Substitutions in a three-helix minibinder against a phage holin from Weissella minor

The binder covers a long helical face of its target, a phage holin from Weissella minor, or possibly one domain of it. Much of this face is greasy, one end of it carries charged side chains, and a short stretch from later in the target chain lies beside that end. Every structure and every binding outcome given here is computed, and none has been measured.

Target sequence: MAASTMNMLITLVVLAPTILKTLEYIKARVKNERIESAINFAEMIVQSIGEANSVLTIGQRQQAIKQLEKRLKANGIVQHFTNEGLATYIDQAATYIEDKGE

Starting binder sequence: SIEEVRRKAKERLPRVIELEEAFEDAVATASPGKRLSYKKKLAVARILKDGLSLAAKPKGEKETLALMREYAAVLSQ

Co-folded model of the target and the binder:
Amino acid sequence: MAASTMNMLITLVVLAPTILKTLEYIKARVKNERIESAINFAEMIVQSIGEANSVLTIGQRQQAIKQLEKRLKANGIVQHFTNEGLATYIDQAATYIEDKGE
Amino acid sequence: SIEEVRRKAKERLPRVIELEEAFEDAVATASPGKRLSYKKKLAVARILKDGLSLAAKPKGEKETLALMREYAAVLSQ
């Protein structure tokens, strides 16, 4: 009993670097999935508010940022983003849609 | 060495705690298709946390240290 427990303990310590590396990779994937969701929401919102190939007005930009915050809150992930980050995703979405030439 | 094993456990424990917290949050905010997978990762993080916590115990746990020394000797073969 004690020897088996000790072997498991030492095995965990020896494998810890590999386990940590794997968990960190998966954590990074979780973060990327949240970012991808925010980007996708930002694009949908910009398309719904603005006209294709046009620059958002200051009012439309603020409306888009607020809608993005609301959608991320509804999805339970808003705490992972700053207001500056939301504005960045909206600005990037607006630029992408303008450059896309739809 | 046993001292090296204990040092590694103490060194890595804060990072494991950070990962446990991250996966607790990932489970809480997961889409339905991802929740079970993240629960498994959380369980792994918790097992690792418990194991490293035991390995890092203060020197007052002489029996634990003796067993860890025996295992470290086997690993050095």
């Amino acid at each position: 009993m004690a020897a088996s427990t000790m072997n498991m303990l030492i095995t965990l310590v020896v494998l810890a670097p590999t386990i940590l590396k794997t968990l960190e990779y998966i954590k990074a994937r979780v973060k990327n999935e949240r970012i991808e969701s925010a980007i996708n929401f930002a694009e949908m919102i910009v398309q719904s508010i603005g006209e294709a190939n046009s620059v958002l007005t200051i009012g439309q930009r603020q409306q888009a940022i607020k809608q993005l915050e609301k959608r991320l809150k509804a999805n339970g992930i808003v705490q992972h983003f700053t207001n500056e980050g939301l504005a960045t995703y909206i600005d990037q979405a607006a630029t992408y849609i303008e450059d896309k030439g739809e | 060495s046993i001292e090296e094993v204990r040092r590694k456990a103490k060194e890595r424990l804060p990072r494991v705690i950070e990962l446990e917290e991250a996966f607790e949050d990932a489970v809480a905010t997961a889409s339905p298709g991802k929740r079970l997978s993240y629960k498994k990762k959380l369980a792994v993080a918790r097992i690792l946390k418990d194991g490293l916590s035991l390995a890092a115990k203060p020197k007052g746990e002489k029996e634990t240290l003796a067993l860890m020394r025996e295992y470290a000797a086997v690993l050095s073969q």

In the starting model, helix 1 of the binder supplies V5, R12, V16, L19 and F23 along the target's V13, P17, L20, L23 and K27. Binder R15 forms a salt bridge with target E24, and binder D25 forms one with target R34. Helix 2 adds L48 and L52 against the target's L12, V13, A16, I19 and L20, while K34 pairs with target E33. Helix 3 contributes mainly M68, which lies against target M6 and L9.

The first step combines two substitutions, V16→L on helix 1 and L48→V on helix 2. V16 rests against target L20, and L48 fills the space around target L12, A16, I19 and L20. Binding of the target by this binder after V16→L and L48→V is predicted to deteriorate greatly, so the parent sequence stays unchanged. The model no longer settles on a reliable placement, and no new contacts can be read. Both substitutions change side-chain size in a greasy region, which may disturb the fit, but the two effects cannot be separated.

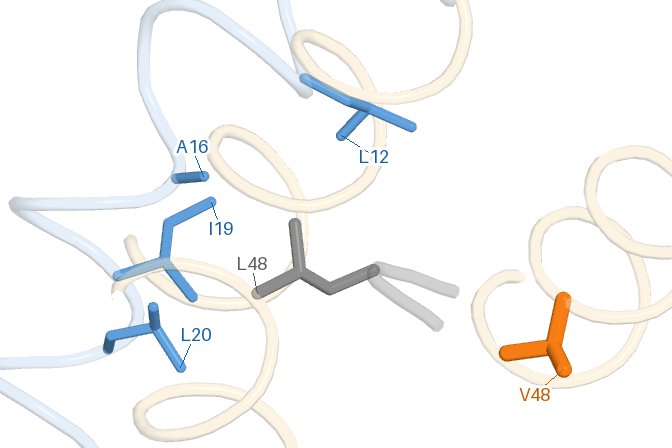
Close-up of L48→V, with the old side chain in gray, the new one in orange and target residues L12, A16, I19 and L20 in blue; the variant is laid onto the earlier design's pose. Here and below, any dashes link polar atoms that lie close in one sampled model; the description keeps to bonds found in a majority of the models.

The next step pairs D25→H on helix 1 with L54→K on helix 2. D25 holds a salt bridge with target R34 and a hydrogen bond to target H80, whereas L54 only grazes target L9. D25→H with L54→K, compared with the parent sequence, is predicted to reduce affinity for the target by a large margin, and neither is kept. Again the complex has no dependable placement. Losing the negative charge opposite R34 is a plausible cause, though the new lysine near a greasy residue may share the blame.

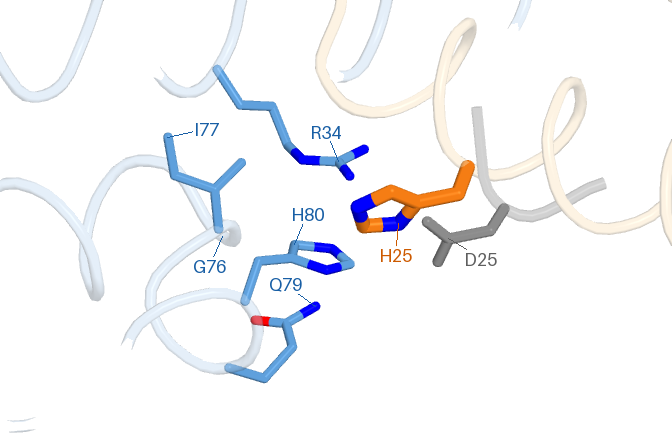
Close-up of D25→H, with target residues R34, G76, I77, Q79 and H80 drawn.

A single substitution follows on helix 2, K41→D, which replaces a positive side chain with a shorter, negative one. K41 lies along target I26. From what the model says, K41→D likely enhances binding, a plain gain, and D41 enters the parent sequence. The aspartate still touches I26, while binder L19 gives up its contact with target K27. These contacts do not explain the gain; the reversed charge may matter, but no charged partner is seen.

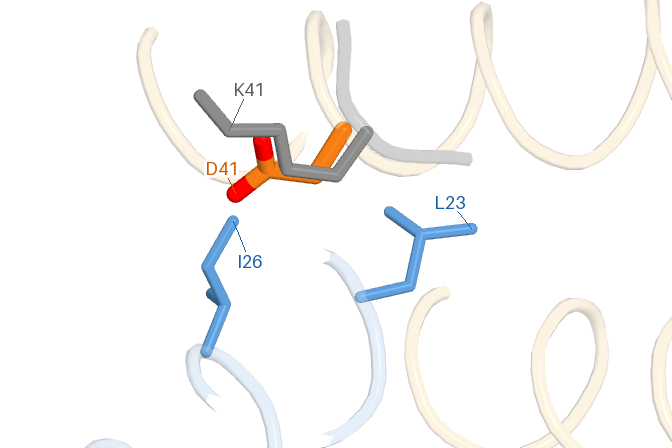
Close-up of K41→D, with target residues L23 and I26 drawn.

Step four joins A22→R on helix 1 to E63→Q on helix 3. A22 sits against target K27, and E63 has no lasting contact with the target. It is through A22→R and E63→Q that the binder is modified, and its predicted affinity for the target falls steeply; the parent sequence stands. No reliable placement remains. An arginine so close to K27 would bring like charges together and add bulk where alanine is small, which is a likely reason, although E63→Q is not tested apart from it.

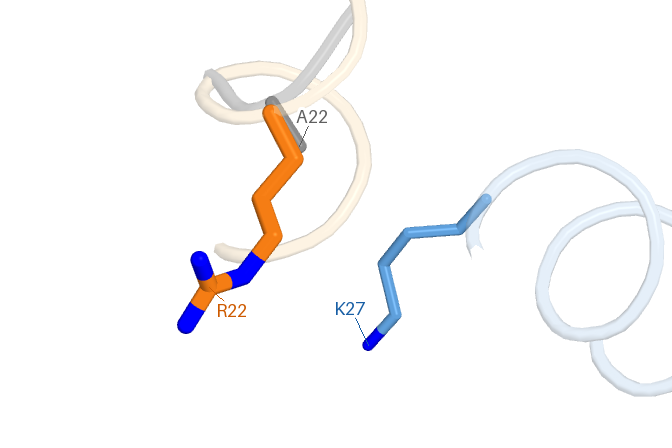
Close-up of A22→R, with target residue K27 drawn.

In the next step R12→Y on helix 1 is combined with Y38→L on helix 2. R12 hydrogen-bonds through its side chain to the backbone of target V13 and lies over P17 and L20. Y38 rests on target V30 and hydrogen-bonds to E33. The grip of the R12→Y, Y38→L variant on the target is predicted to tighten clearly, and both substitutions are carried forward. Y12 now covers target A16, P17 and L20, while L38 only skims I26 and V30, and binder A26 loses its contact with V30. An aromatic ring probably suits the greasy patch around P17 better than a charged arginine does, but the pair is never split, so the share of each is unknown.

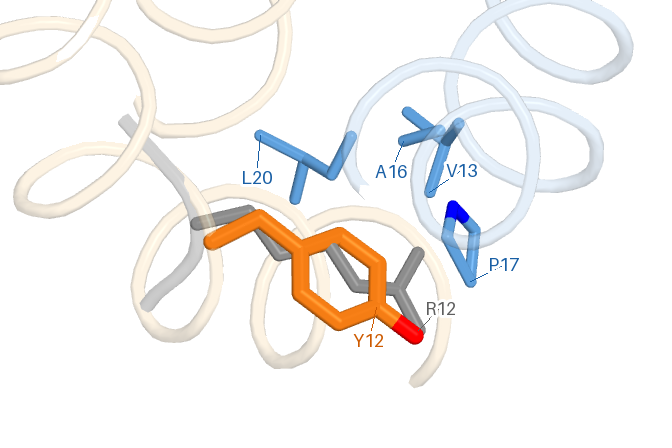
Close-up of R12→Y, with target residues V13, A16, P17 and L20 drawn.

Near the start of helix 1, V5→F is tried alone. In the parent sequence V5 nestles against target I10 and V13. Binding of the target by this binder after V5→F is predicted to deteriorate greatly, and V5 is retained. F5 keeps no lasting contact, and the whole binder shifts on the target. The larger phenylalanine probably does not fit in the space that valine occupies.

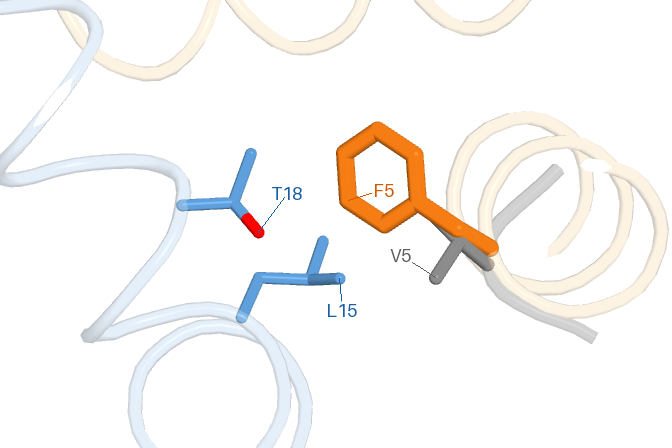
Close-up of V5→F, with target residues L15 and T18 drawn and the old binder laid onto the new pose.

I47→Q, on helix 2, exchanges a greasy side chain for a polar one at a position that merely brushes target L12. I47→Q, compared with the parent sequence, is predicted to preserve affinity for the target, and the substitution is not adopted. Q47 touches nothing on the target, while binder I2 picks up a contact with M6. Position 47 seems to lie at the margin of the interface, where a change in polarity costs little.

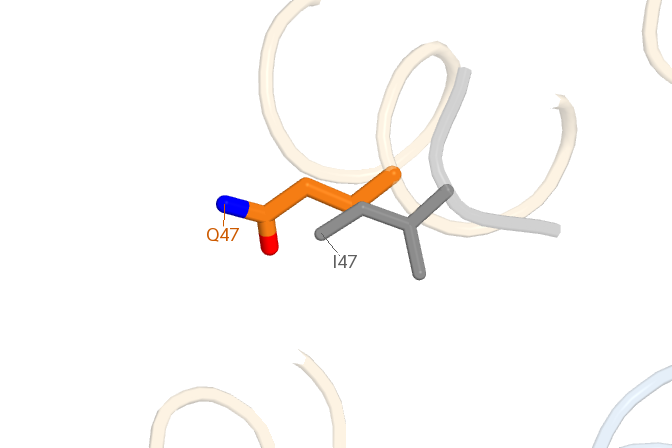
Close-up of I47→Q, with no target residue close enough to be drawn.

Position 16 returns with V16→W. The valine rests against target L20, and tryptophan is far larger. From what the model says, V16→W likely diminishes binding, and by a large margin, so V16 remains. The model offers no trustworthy placement for the variant. Crowding by the bulky ring is the simplest inference, and it is compatible with the poor result when leucine was tried here together with L48→V.

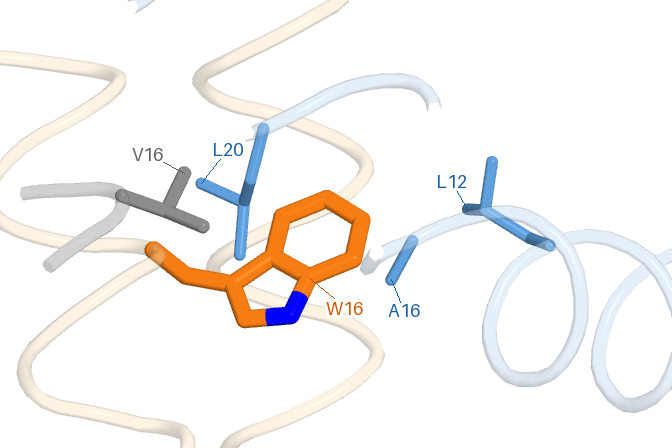
Close-up of V16→W, with target residues L12, A16 and L20 drawn and the variant laid onto the earlier design's pose.

Helix 3 is the site of the next step, L65→V with S76→N. Neither L65 nor S76 has a steady contact with the target. It is through L65→V and S76→N that the binder is modified, and its predicted affinity for the target holds steady; the parent sequence is left as it is. V65 lightly meets target T5, and N76 meets nothing. Two mild changes outside the main contacts would be expected to matter little.

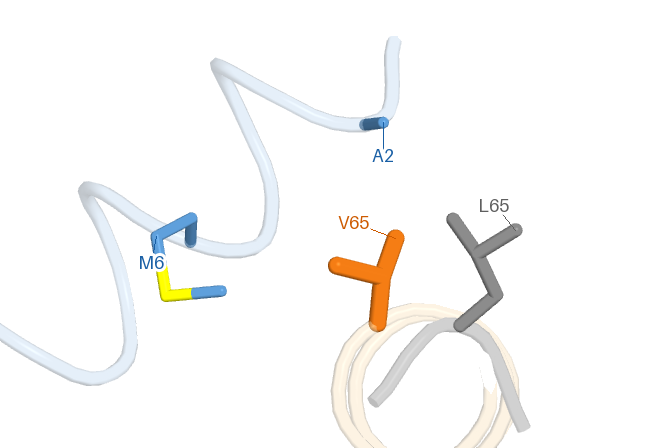
Close-up of L65→V, with target residues A2 and M6 drawn.

Also on helix 3, E61→M is joined with Y71→H. E61 has no steady contact, and Y71 just reaches target T5. The grip of the E61→M, Y71→H variant on the target is predicted to tighten, a plain improvement, and both join the parent sequence. M61 settles against target M1, as does binder P58, and L65 now rests on T5. D25 gains a hydrogen bond to target Q79, whereas L48 lets go of L12. Replacing a charged side chain with a greasy one beside M1 is a reasonable explanation, though the contribution of H71, which touches nothing, remains open.

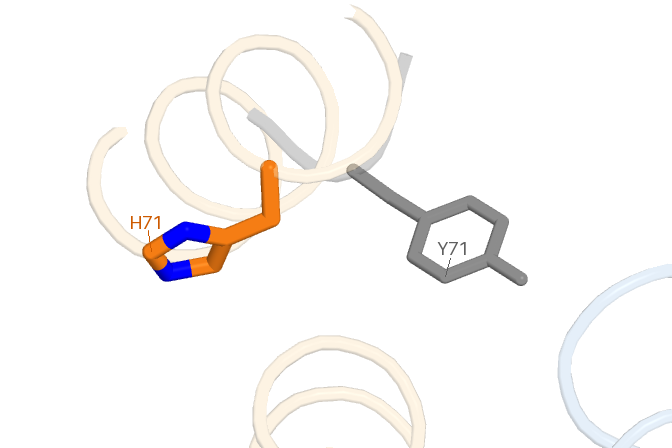
Close-up of Y71→H, with the old binder laid onto the new pose and no target residue close enough to be drawn.

M68→W enlarges a helix 3 side chain that lies against target M8. Binding of the target by this binder after M68→W is predicted to deteriorate, plainly though not drastically, and M68 is kept. W68 reaches T5, M8, L9 and L12, and L48 regains L12. In exchange, L54 loses L9, and both P58 and M61 lose M1. The large ring possibly gains its own contacts at the expense of its neighbors'.

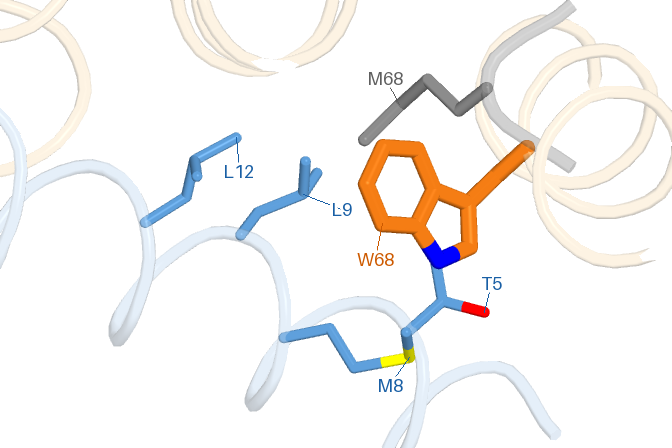
Close-up of M68→W, with target residues T5, M8, L9 and L12 drawn and the old binder laid onto the new pose.

The following step places L19→E on helix 1 alongside L48→I on helix 2. L19 lies against target L23 and E24, and L48 against A16, I19 and L20. L19→E with L48→I, compared with the parent sequence, is predicted to reduce affinity for the target severely, and neither is accepted. No reliable placement survives. A negative charge next to E24 and greasy L23 is an unfavorable match, but L48→I may contribute as well.

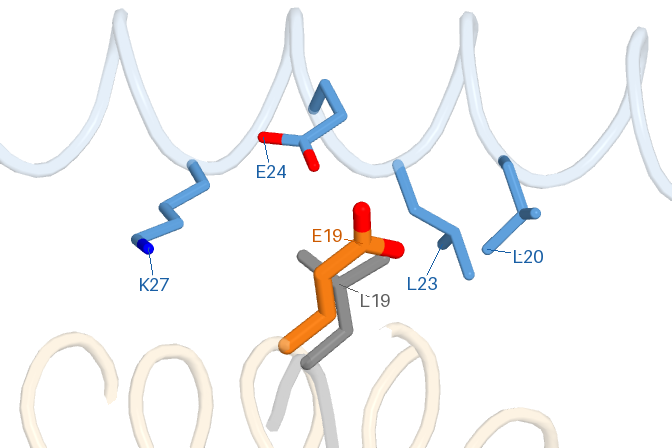
Close-up of L19→E, with target residues L20, L23, E24 and K27 drawn and the variant laid onto the earlier design's pose.

L48→K then tests position 48 by itself, again where the leucine meets target A16, I19 and L20. From what the model says, L48→K likely diminishes binding, with a large loss, and L48 stays. The placement becomes unreliable. A charged lysine is poorly suited to such greasy surroundings.

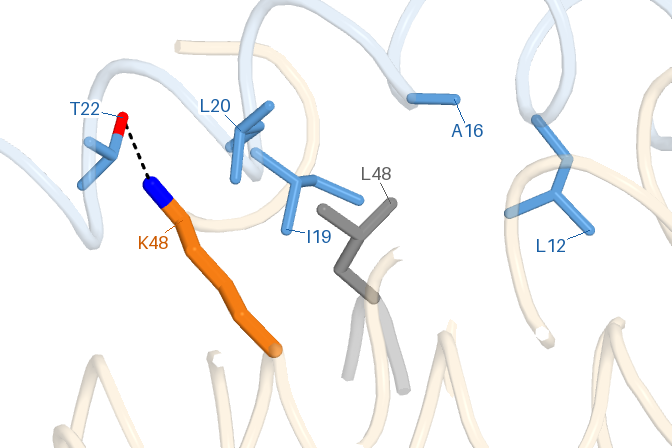
Close-up of L48→K, with target residues L12, A16, I19, L20 and T22 drawn.

Two helix 1 positions change together in K8→Y and T29→Q. K8 lies along target V13, and T29 rests on I77. It is through K8→Y and T29→Q that the binder is modified, and its predicted affinity for the target drops sharply, leaving the parent sequence in place. Y8 still meets V13, and Q29 hydrogen-bonds to target H80. Contacts disappear elsewhere: D25 with Q79, M61 with M1, and L65 with T5. These losses fit the weaker prediction, but they do not show which substitution causes them.

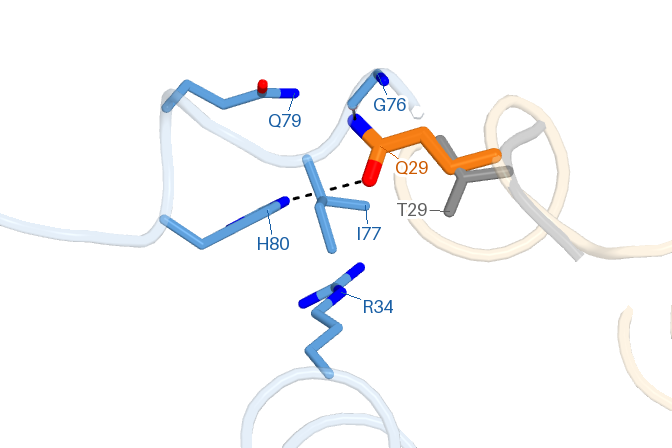
Close-up of T29→Q, with target residues R34, G76, I77, Q79 and H80 drawn.

A26→Q on helix 1 and A45→S on helix 2 come next. A26 grazes target V30 and R34, and A45 grazes L23. The grip of the A26→Q, A45→S variant on the target is predicted to loosen greatly, and both alanines remain. The model finds no dependable placement. Such light contacts do not account for so large a loss; added size and polarity in tight spots may be responsible.

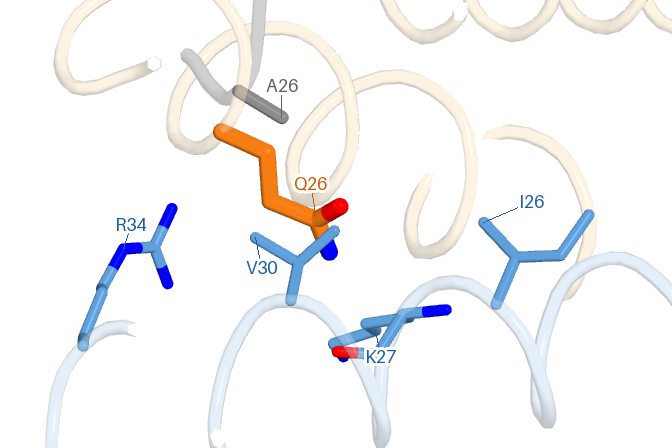
Close-up of A26→Q, with target residues I26, K27, V30 and R34 drawn and the variant laid onto the earlier design's pose.

L19→M on helix 1 is paired with P58→A in the loop before helix 3. L19 covers target L23 and E24, and P58 rests on M1. Binding of the target by this binder after L19→M and P58→A is predicted to deteriorate greatly, so neither is kept. Once more no placement can be trusted. Methionine is also greasy, so polarity does not explain the loss; the changed shape at 19 or the missing proline could each be involved.

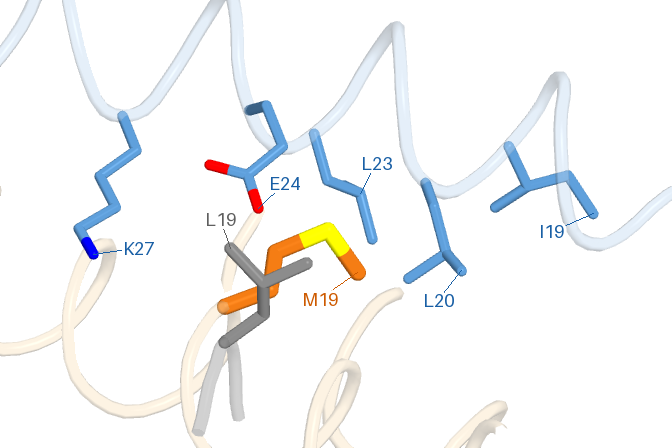
Close-up of L19→M, with target residues I19, L20, L23, E24 and K27 drawn and the variant laid onto the earlier design's pose.

The overall best is therefore the parent sequence carrying K41→D, R12→Y, Y38→L, E61→M and Y71→H. It is predicted to bind far better than the starting binder, and its modelled interface is a confident one.

Final binder sequence: SIEEVRRKAKEYLPRVIELEEAFEDAVATASPGKRLSLKKDLAVARILKDGLSLAAKPKGMKETLALMREHAAVLSQ

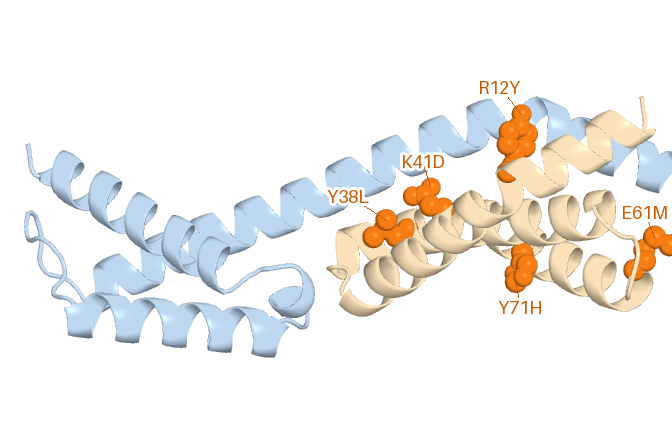
The whole final complex, with the target in pale blue, the binder in pale orange and the side chains that differ from the start shown as orange spheres.

Taken together, the predictions favor a binder that meets the target's L12 to L23 stretch with greasy side chains of closely matched size. Valine is favored at binder positions 5 and 16, where a large aromatic ring is costly, and leucine at 48, where lysine is costly. Leucine also looks best at 19, although both alternatives there were tried with a partner. Tyrosine at 12 appears to suit target A16, P17 and L20, with the same reservation. At the charged end, an acid at 25 facing target R34 and a small residue at 22 beside K27 are the safer choices, while the pairings of R15 with E24 and K34 with E33 are present but untested. Aspartate at 41 is favored for reasons the contacts leave unclear. Around target M1, T5 and M8, helix 3 appears to do well with flexible, greasy side chains such as M61 and M68, and tryptophan at 68 is best avoided. Position 47 tolerates a polar residue. The main things to avoid are charge against the greasy stretch, like charges near E24 or K27, and extra bulk where the helices already sit close.